# A helical minibinder against a bacterial cupin domain

The target was a bacterial protein containing a cupin type-2 domain, a fold built from β-strands. Its binding site spanned several strands and neighbouring loops, which a 76-residue minibinder met with two helices.

Target sequence: MLPNWFVAREEKPEFWTEERCFITELMNTDASPETSLAVARVEAGVTTQLHRLEGICERYVVRKGEGIVEIDGVRQFLSVGDQAIIPPGAAQRIANTGSTDLEFYCVCTPRFVPESYVDLETGGVDA

Starting binder sequence: QSAVSREAERVMDQILEVVEQLREAERRVREEGDPEAAARAARLRVEHARLLARMHQLKPLLIEEEARAASSSSSQ

The target's strands presented hydrophobic Ile68 and Phe77, charged Arg75 and Asp82, and Gly45 and Gln76. Its loops supplied Glu66, Ser79 and the stretch from Thr97 to Ser99. All structures and binding outcomes here are computer predictions, not measurements. Each variant was made from, and compared with, the best design up to that point, called the working design.

## Helix 1 on the strands, helix 2 by the loops

The predicted interaction between the target and the V19G variant was essentially unaffected. Binder Val19, on helix 1, had rested against target Gly45 and Thr97, whereas glycine kept no lasting contact. That packing apparently contributed little, and the starting sequence remained the working design.

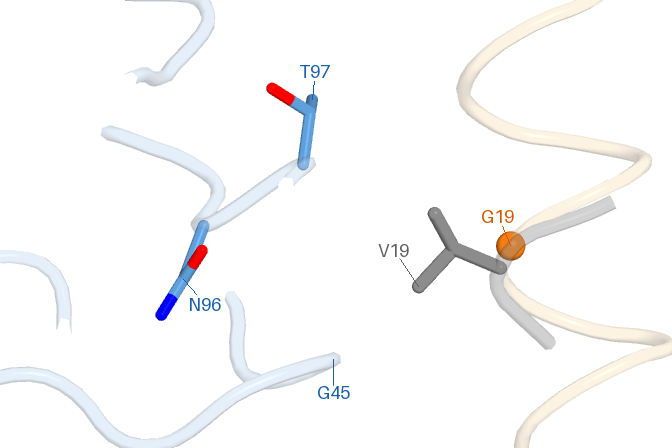
V19G near target Gly45, Asn96 and Thr97, with the old side chain in gray, the new in orange and target residues in blue. Only one of the repeated predictions is pictured each time, with dashes for its possible hydrogen bonds; the text goes by what most predictions agree on, which may be fewer bonds.

The M12I/H56V/K59E variant was expected to bind far less tightly than the working design. Binder Met12 had lain across target Ile68, Arg75 and Gln76. On helix 2, His56 had hydrogen-bonded to target Glu66 and touched Phe77, while Lys59 had hydrogen-bonded to target Ser79 and formed a salt bridge with Asp82. The variant could not be placed reliably. Glutamate near Asp82 may have been repelled, but no change was isolated.

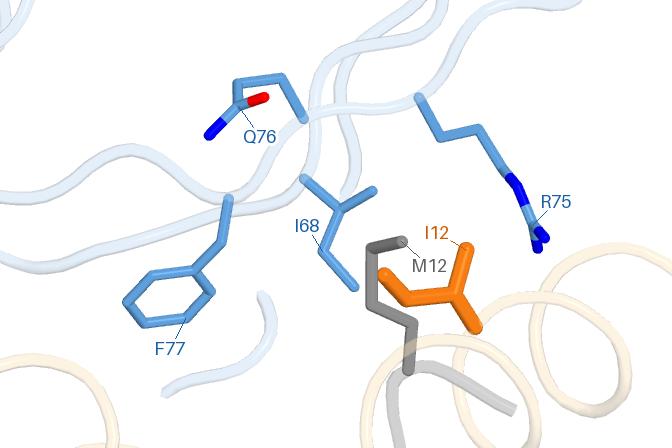
M12I beside target Ile68, Arg75, Gln76 and Phe77.

What M12S did, basically, was reduce predicted binding. No dependable binding arrangement emerged. Serine is short and polar, so it probably could not cover the target surface around Ile68, Arg75 and Gln76 as the long, flexible methionine had.

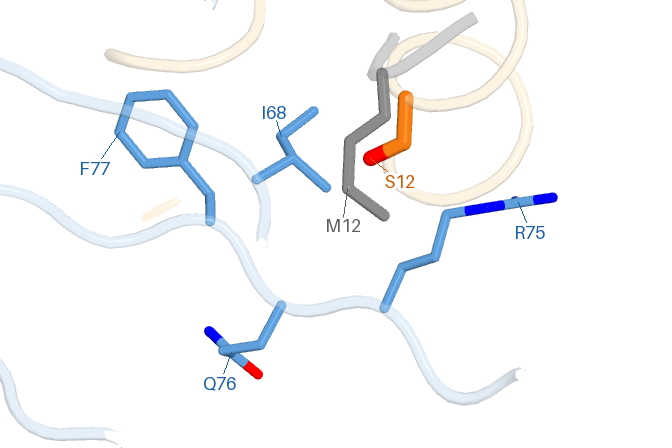
M12S beside target Ile68, Arg75, Gln76 and Phe77.

With R23G/H48F/L62V, the modelled interaction suffered. Binder Arg23 had hydrogen-bonded to the backbone of target Ala44, and binder His48 to that of target Thr97, while binder Leu62 only grazed target Gln76. The variant's placement was uncertain. Neither glycine nor phenylalanine offers a side-chain hydrogen bond, which may explain the loss.

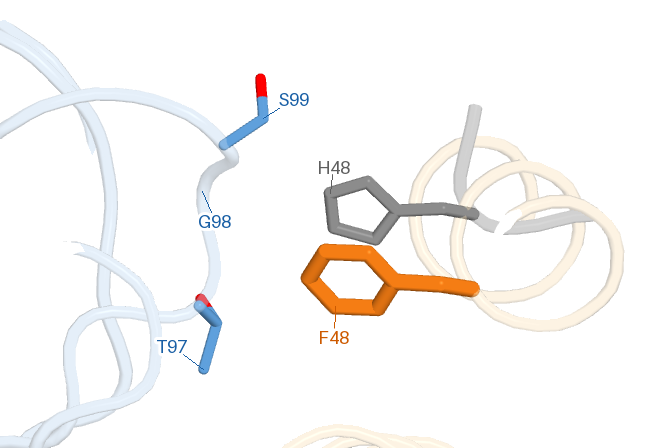
H48F beside target Thr97, Gly98 and Ser99.

The L16N variant was predicted to hold the target less tightly than the working design. Binder Leu16 had sat against target Ile68; asparagine found no stable partner, and the binder shifted. A polar amide seemed a poor match for that hydrocarbon surface.

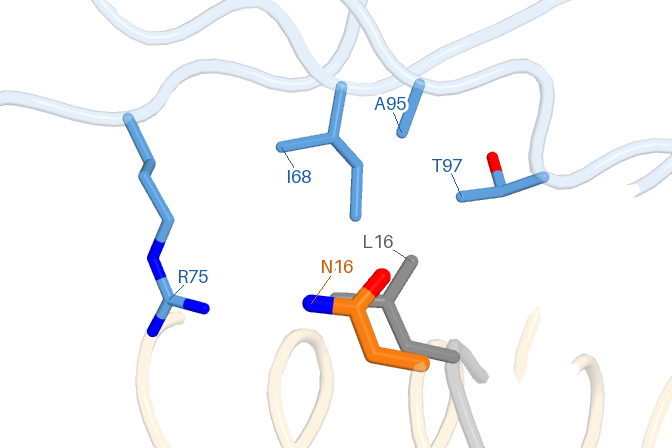
L16N near target Ile68, Arg75, Ala95 and Thr97.

## The target backbone around Gly45 and Gly98

What R23K did was boost predicted binding. Binder Lys23 stayed against target Gly45 and hydrogen-bonded to its backbone, where arginine had bonded to that of Ala44. The shorter side chain may have fitted this edge more comfortably. This variant became the working design.

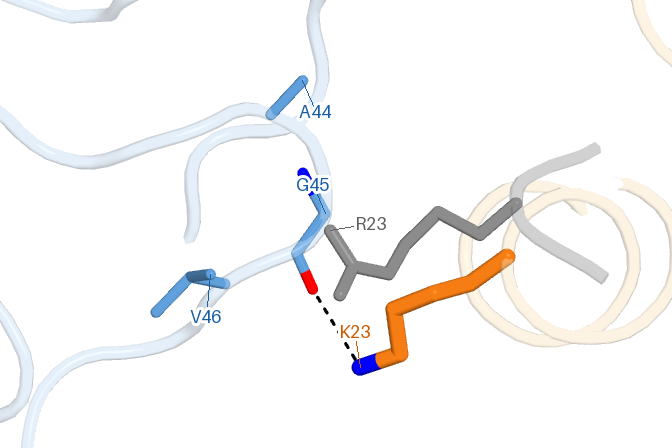
R23K beside target Ala44, Gly45 and Val46.

The computed interaction between the target and the S5A/K23V/H48R variant benefited. Binder position 5 made no lasting contact either way, and Val23 gave up lysine's hydrogen bond while still touching target Gly45. Binder Arg48 bonded to the backbone of target Gly98 instead of Thr97 and lay against Ser99, and binder Ile15 gained contact with target Ile68. Arginine's reach along the loop plausibly helped, though the credit could not be divided. All three changes were carried forward.

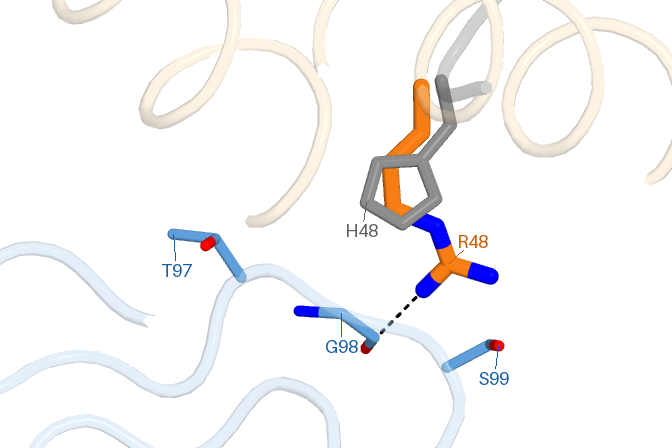
H48R beside target Thr97, Gly98 and Ser99.

## The middle of helix 1

The M12K/I15F/L16I variant was expected to bind far more weakly than the working design. Binder Met12, Ile15 and Leu16 had converged on target Ile68, with Met12 now also reaching target Phe77. The variant had no trustworthy placement. Adding a charge to this hydrophobic cluster while reshaping its other members probably spoiled the fit.

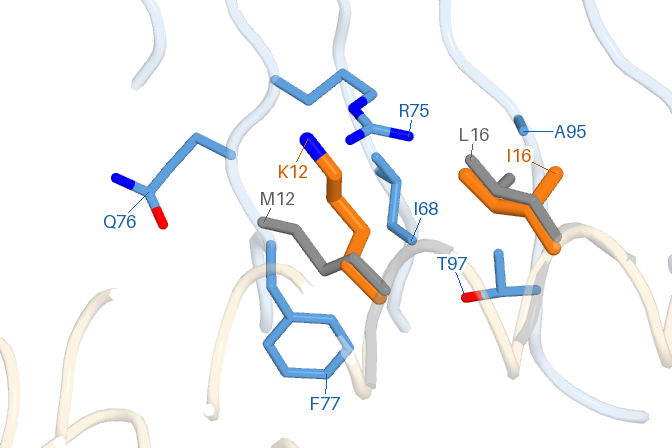
M12K and L16I, laid onto the earlier design's pose, near target Ile68, Arg75, Phe77 and Thr97.

E17R basically left predicted binding as it was. Neither glutamate nor arginine at binder position 17 engaged the target steadily, which likely explains why a charge reversal mattered so little. The change was not kept.

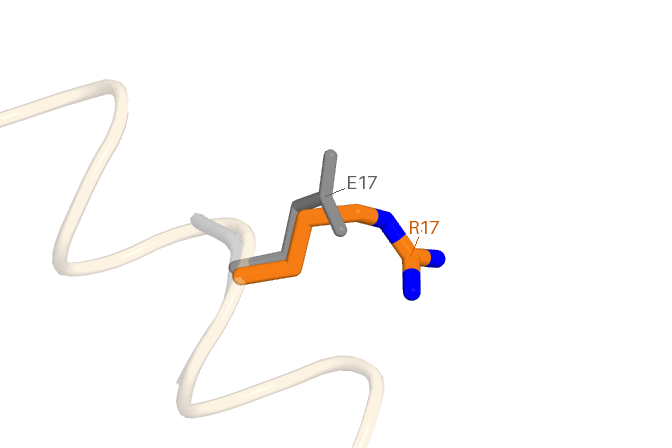
E17R, with no target residue close enough to be drawn.

With I15E/V19A/H56F, the predicted interaction suffered greatly. Binder Ile15 had contacted target Ile68 and Thr97, binder Val19 target Gly45 and Thr97, and binder His56 target Glu66 and Phe77. The new contacts could not be assigned reliably. Since glycine had been tolerated at position 19, the likelier causes were a carboxylate beside Ile68 and the loss of histidine's hydrogen bond.

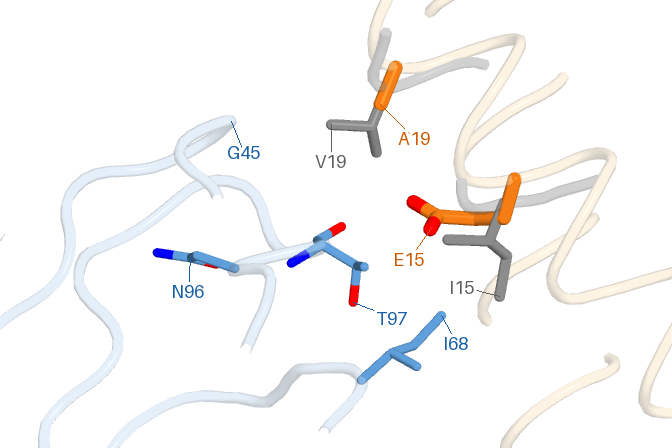
I15E and V19A near target Gly45, Ile68, Asn96 and Thr97.

## Around target Glu66, Arg75 and Phe77

The L52S variant was predicted to bind more tightly than the working design. Binder Leu52, on helix 2, had pressed against target Glu66, Phe77 and Thr97; serine traded that packing for a hydrogen bond to Glu66. A small hydroxyl group may be a better neighbour for a carboxylate than a bulky hydrocarbon is. Ser52 joined the working design.

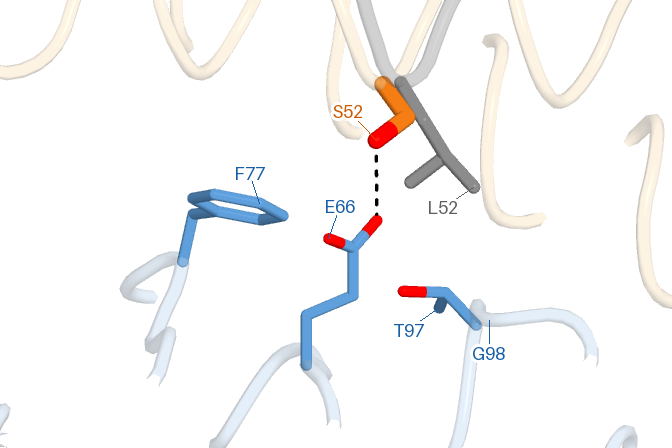
L52S beside target Glu66, Phe77, Thr97 and Gly98.

What M12G/L16M/V23I did was sharply reduce predicted binding. Binder Met12 and Leu16 had covered target Ile68, and binder Val23 had met target Gly45; the variant had no convincing position on the target. Glycine removes all of methionine's side-chain packing and tends to destabilize helices, so it was a reasonable suspect, in line with M12S.

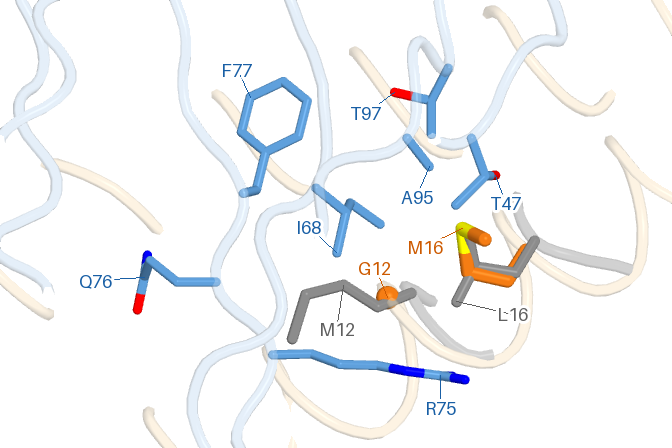
L16M and M12G near target Ile68, Arg75, Gln76 and Phe77.

The modelled interaction between the target and the E9M/M12I/K59M variant suffered. Binder Met9 lost glutamate's salt bridge to target Arg75, and binder Met59 exchanged lysine's bonds to target Ser79 and Asp82 for contact with Phe77. Binder Ile12 kept most of methionine's partners but missed Phe77, and binder Val19 left target Gly45. The new hydrophobic contact apparently could not repay these losses.

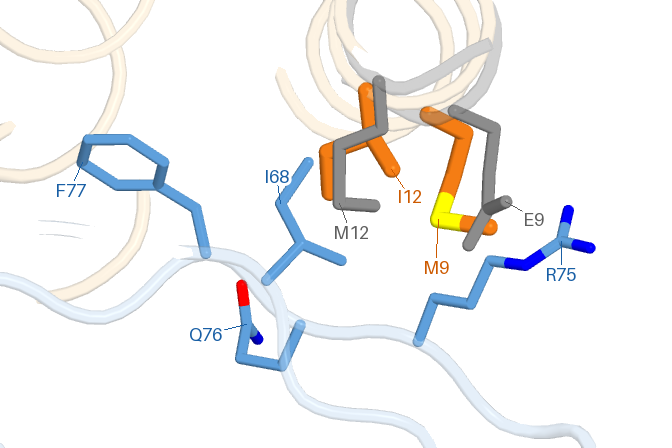
M12I and E9M near target Ile68, Arg75, Gln76 and Phe77.

## The Thr97 loop and neighbouring strands

The E9W/V19T/R48S variant was expected to bind less tightly than the working design. Binder Trp9 merely brushed target Arg75 in place of a salt bridge, and binder Thr19 only skimmed target Gly45, Asn96 and Thr97. Binder Ser48 lost arginine's hold on target Gly98 and Ser99, scarcely reaching Thr97. Binder Leu16 gained contact with Arg75, but the loosening elsewhere seemed to outweigh it.

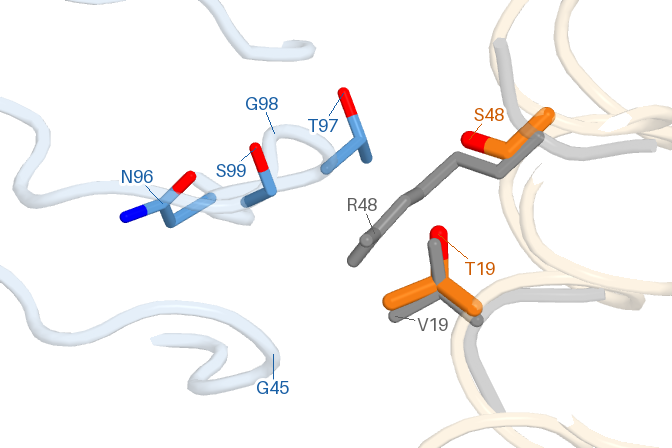
V19T and R48S near target Gly45, Thr97, Gly98 and Ser99.

Taken together, R40E/S52L/M55A left predicted binding about where it was. Binder position 40 stayed out of steady contact, Leu52 replaced the hydrogen bond to target Glu66 with packing against Glu66 and Thr97, and binder Ala55 touched target Phe77 as methionine had. Phe77 also gained binder Lys59 and Leu62 as neighbours and lost His56. Because L52S alone had helped, the other changes may have offset its reversal. The working design kept Ser52.

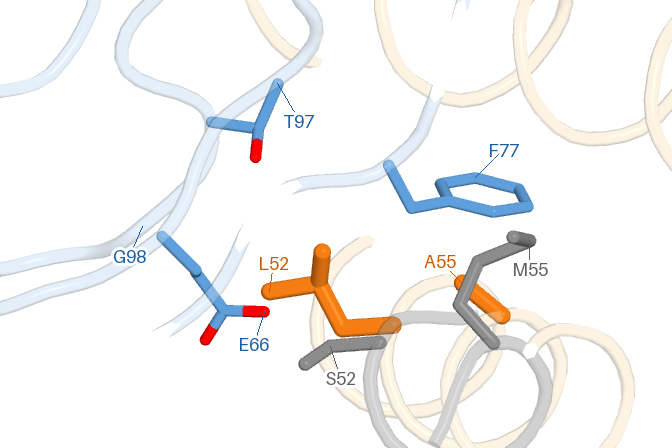
S52L and M55A near target Glu66, Phe77, Thr97 and Gly98.

With E9W/D13Y/R48Q, the computed interaction suffered badly. Binder Glu9 and Asp13 had both formed salt bridges with target Arg75. Now binder Trp9 and Leu16 leaned on that arginine, and Tyr13 had no steady partner. Binder Gln48 still hydrogen-bonded to the target backbone, at Thr97 and Gly98, so the loss of both acidic partners for Arg75 was the more likely cause.

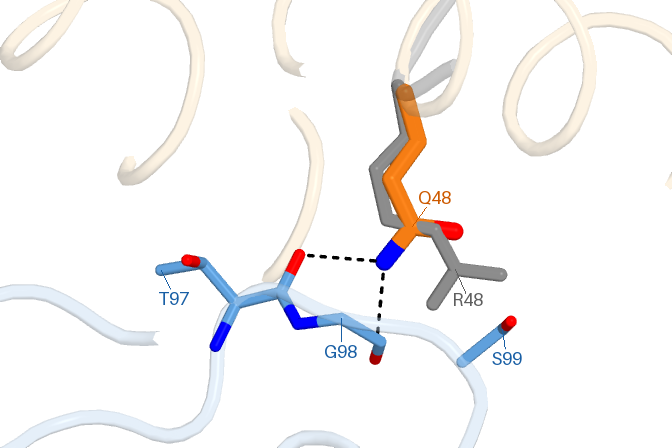
R48Q beside target Thr97, Gly98 and Ser99.

The R48L variant was predicted to bind more weakly than the working design. Binder Arg48 had hydrogen-bonded to the backbone of target Gly98 and rested on Ser99, whereas leucine made only glancing contact with Thr97. This lone change suggested that the loop favors a long side chain able to donate a hydrogen bond.

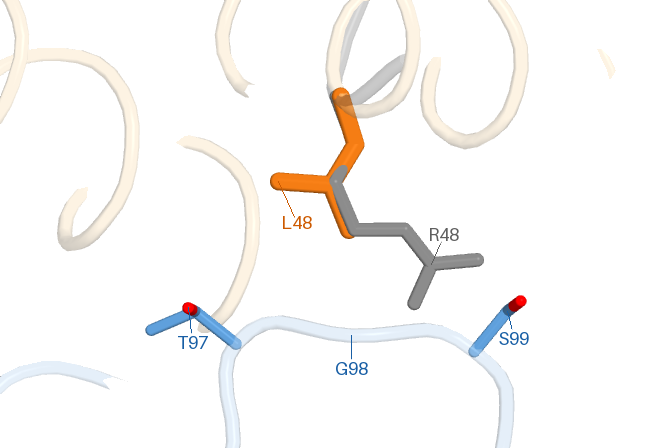
R48L beside target Thr97, Gly98 and Ser99.

What V19A/M55V/H56V did was cut predicted binding steeply. Binder Ala19 kept target Thr97 but lost Gly45. Both new valines touched target Phe77, yet the hydrogen bonds from binder His56 to target Glu66 and from binder Lys59 to target Ser79 disappeared. Binder Ile15 newly met Phe77, and binder Arg48 bonded to target Ser99. As positions 19 and 55 had tolerated smaller residues, H56V was the leading suspect, although valine's poor fit to helices may also have counted.

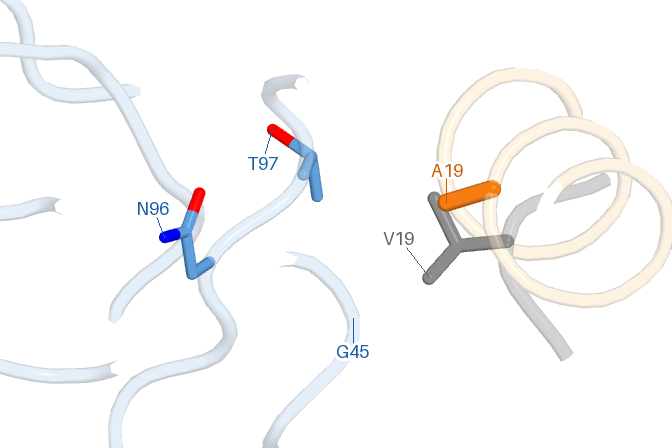
V19A near target Gly45, Asn96 and Thr97.

The predicted interaction between the target and the L16N/V19Y/R48Y variant suffered severely. Binder Asn16 only grazed target Ile68 and Arg75. Binder Tyr19 kept valine's packing and added hydrogen bonds to target Gly45 and Thr47, binder Tyr48 bonded to target Glu66 and Thr97 instead of Gly98, and binder Ile15 reached target Phe77. These gains did not explain so large a drop, but both L16N and the replacement of Arg48 had been costly on their own.

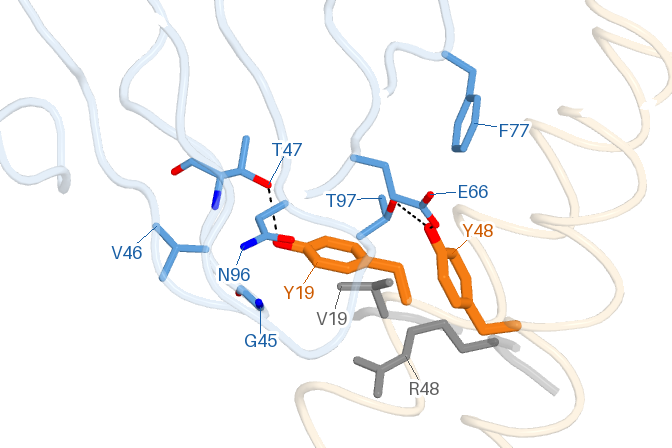
V19Y and R48Y near target Gly45, Thr47, Glu66 and Thr97.

## The whole interface

The best design overall was the one reached with L52S. It carried S5A/R23V/H48R/L52S relative to the start and was predicted to bind far better, with a confidently modelled interface.

Final binder sequence: QSAVAREAERVMDQILEVVEQLVEAERRVREEGDPEAAARAARLRVERARLSARMHQLKPLLIEEEARAASSSSSQ

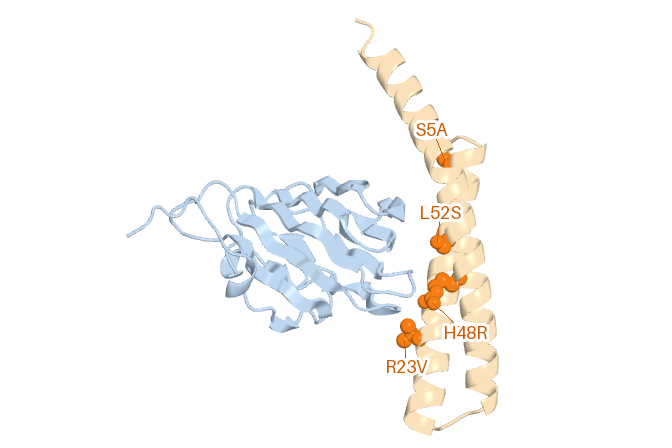
The final complex, with the target in pale blue, the binder in pale orange and side chains that differ from the start as orange spheres.

On helix 1, the predictions favored a hydrophobic cluster of Met12, Ile15 and Leu16 over target Ile68, with acidic Glu9 and Asp13 facing target Arg75. On helix 2, they favored polar partners: Arg48 for the target backbone at Gly98, Ser52 and His56 for target Glu66, and Lys59 for target Ser79 and Asp82. Single changes supported the choices at binder positions 12, 16, 48 and 52, while the rest were inferred from combined changes. Binder positions 17 and 19 were more forgiving, as 40 and 55 appeared to be, and lysine or valine served at 23.

The predictions went against small or polar residues in the hydrophobic cluster, and against trading the binder's salt bridges, or its hydrogen bonds at positions 48 and 56, for hydrophobic bulk. They favored a binder that covered target Ile68 and Phe77 with hydrocarbon and gave the charged and backbone groups around them matching polar partners.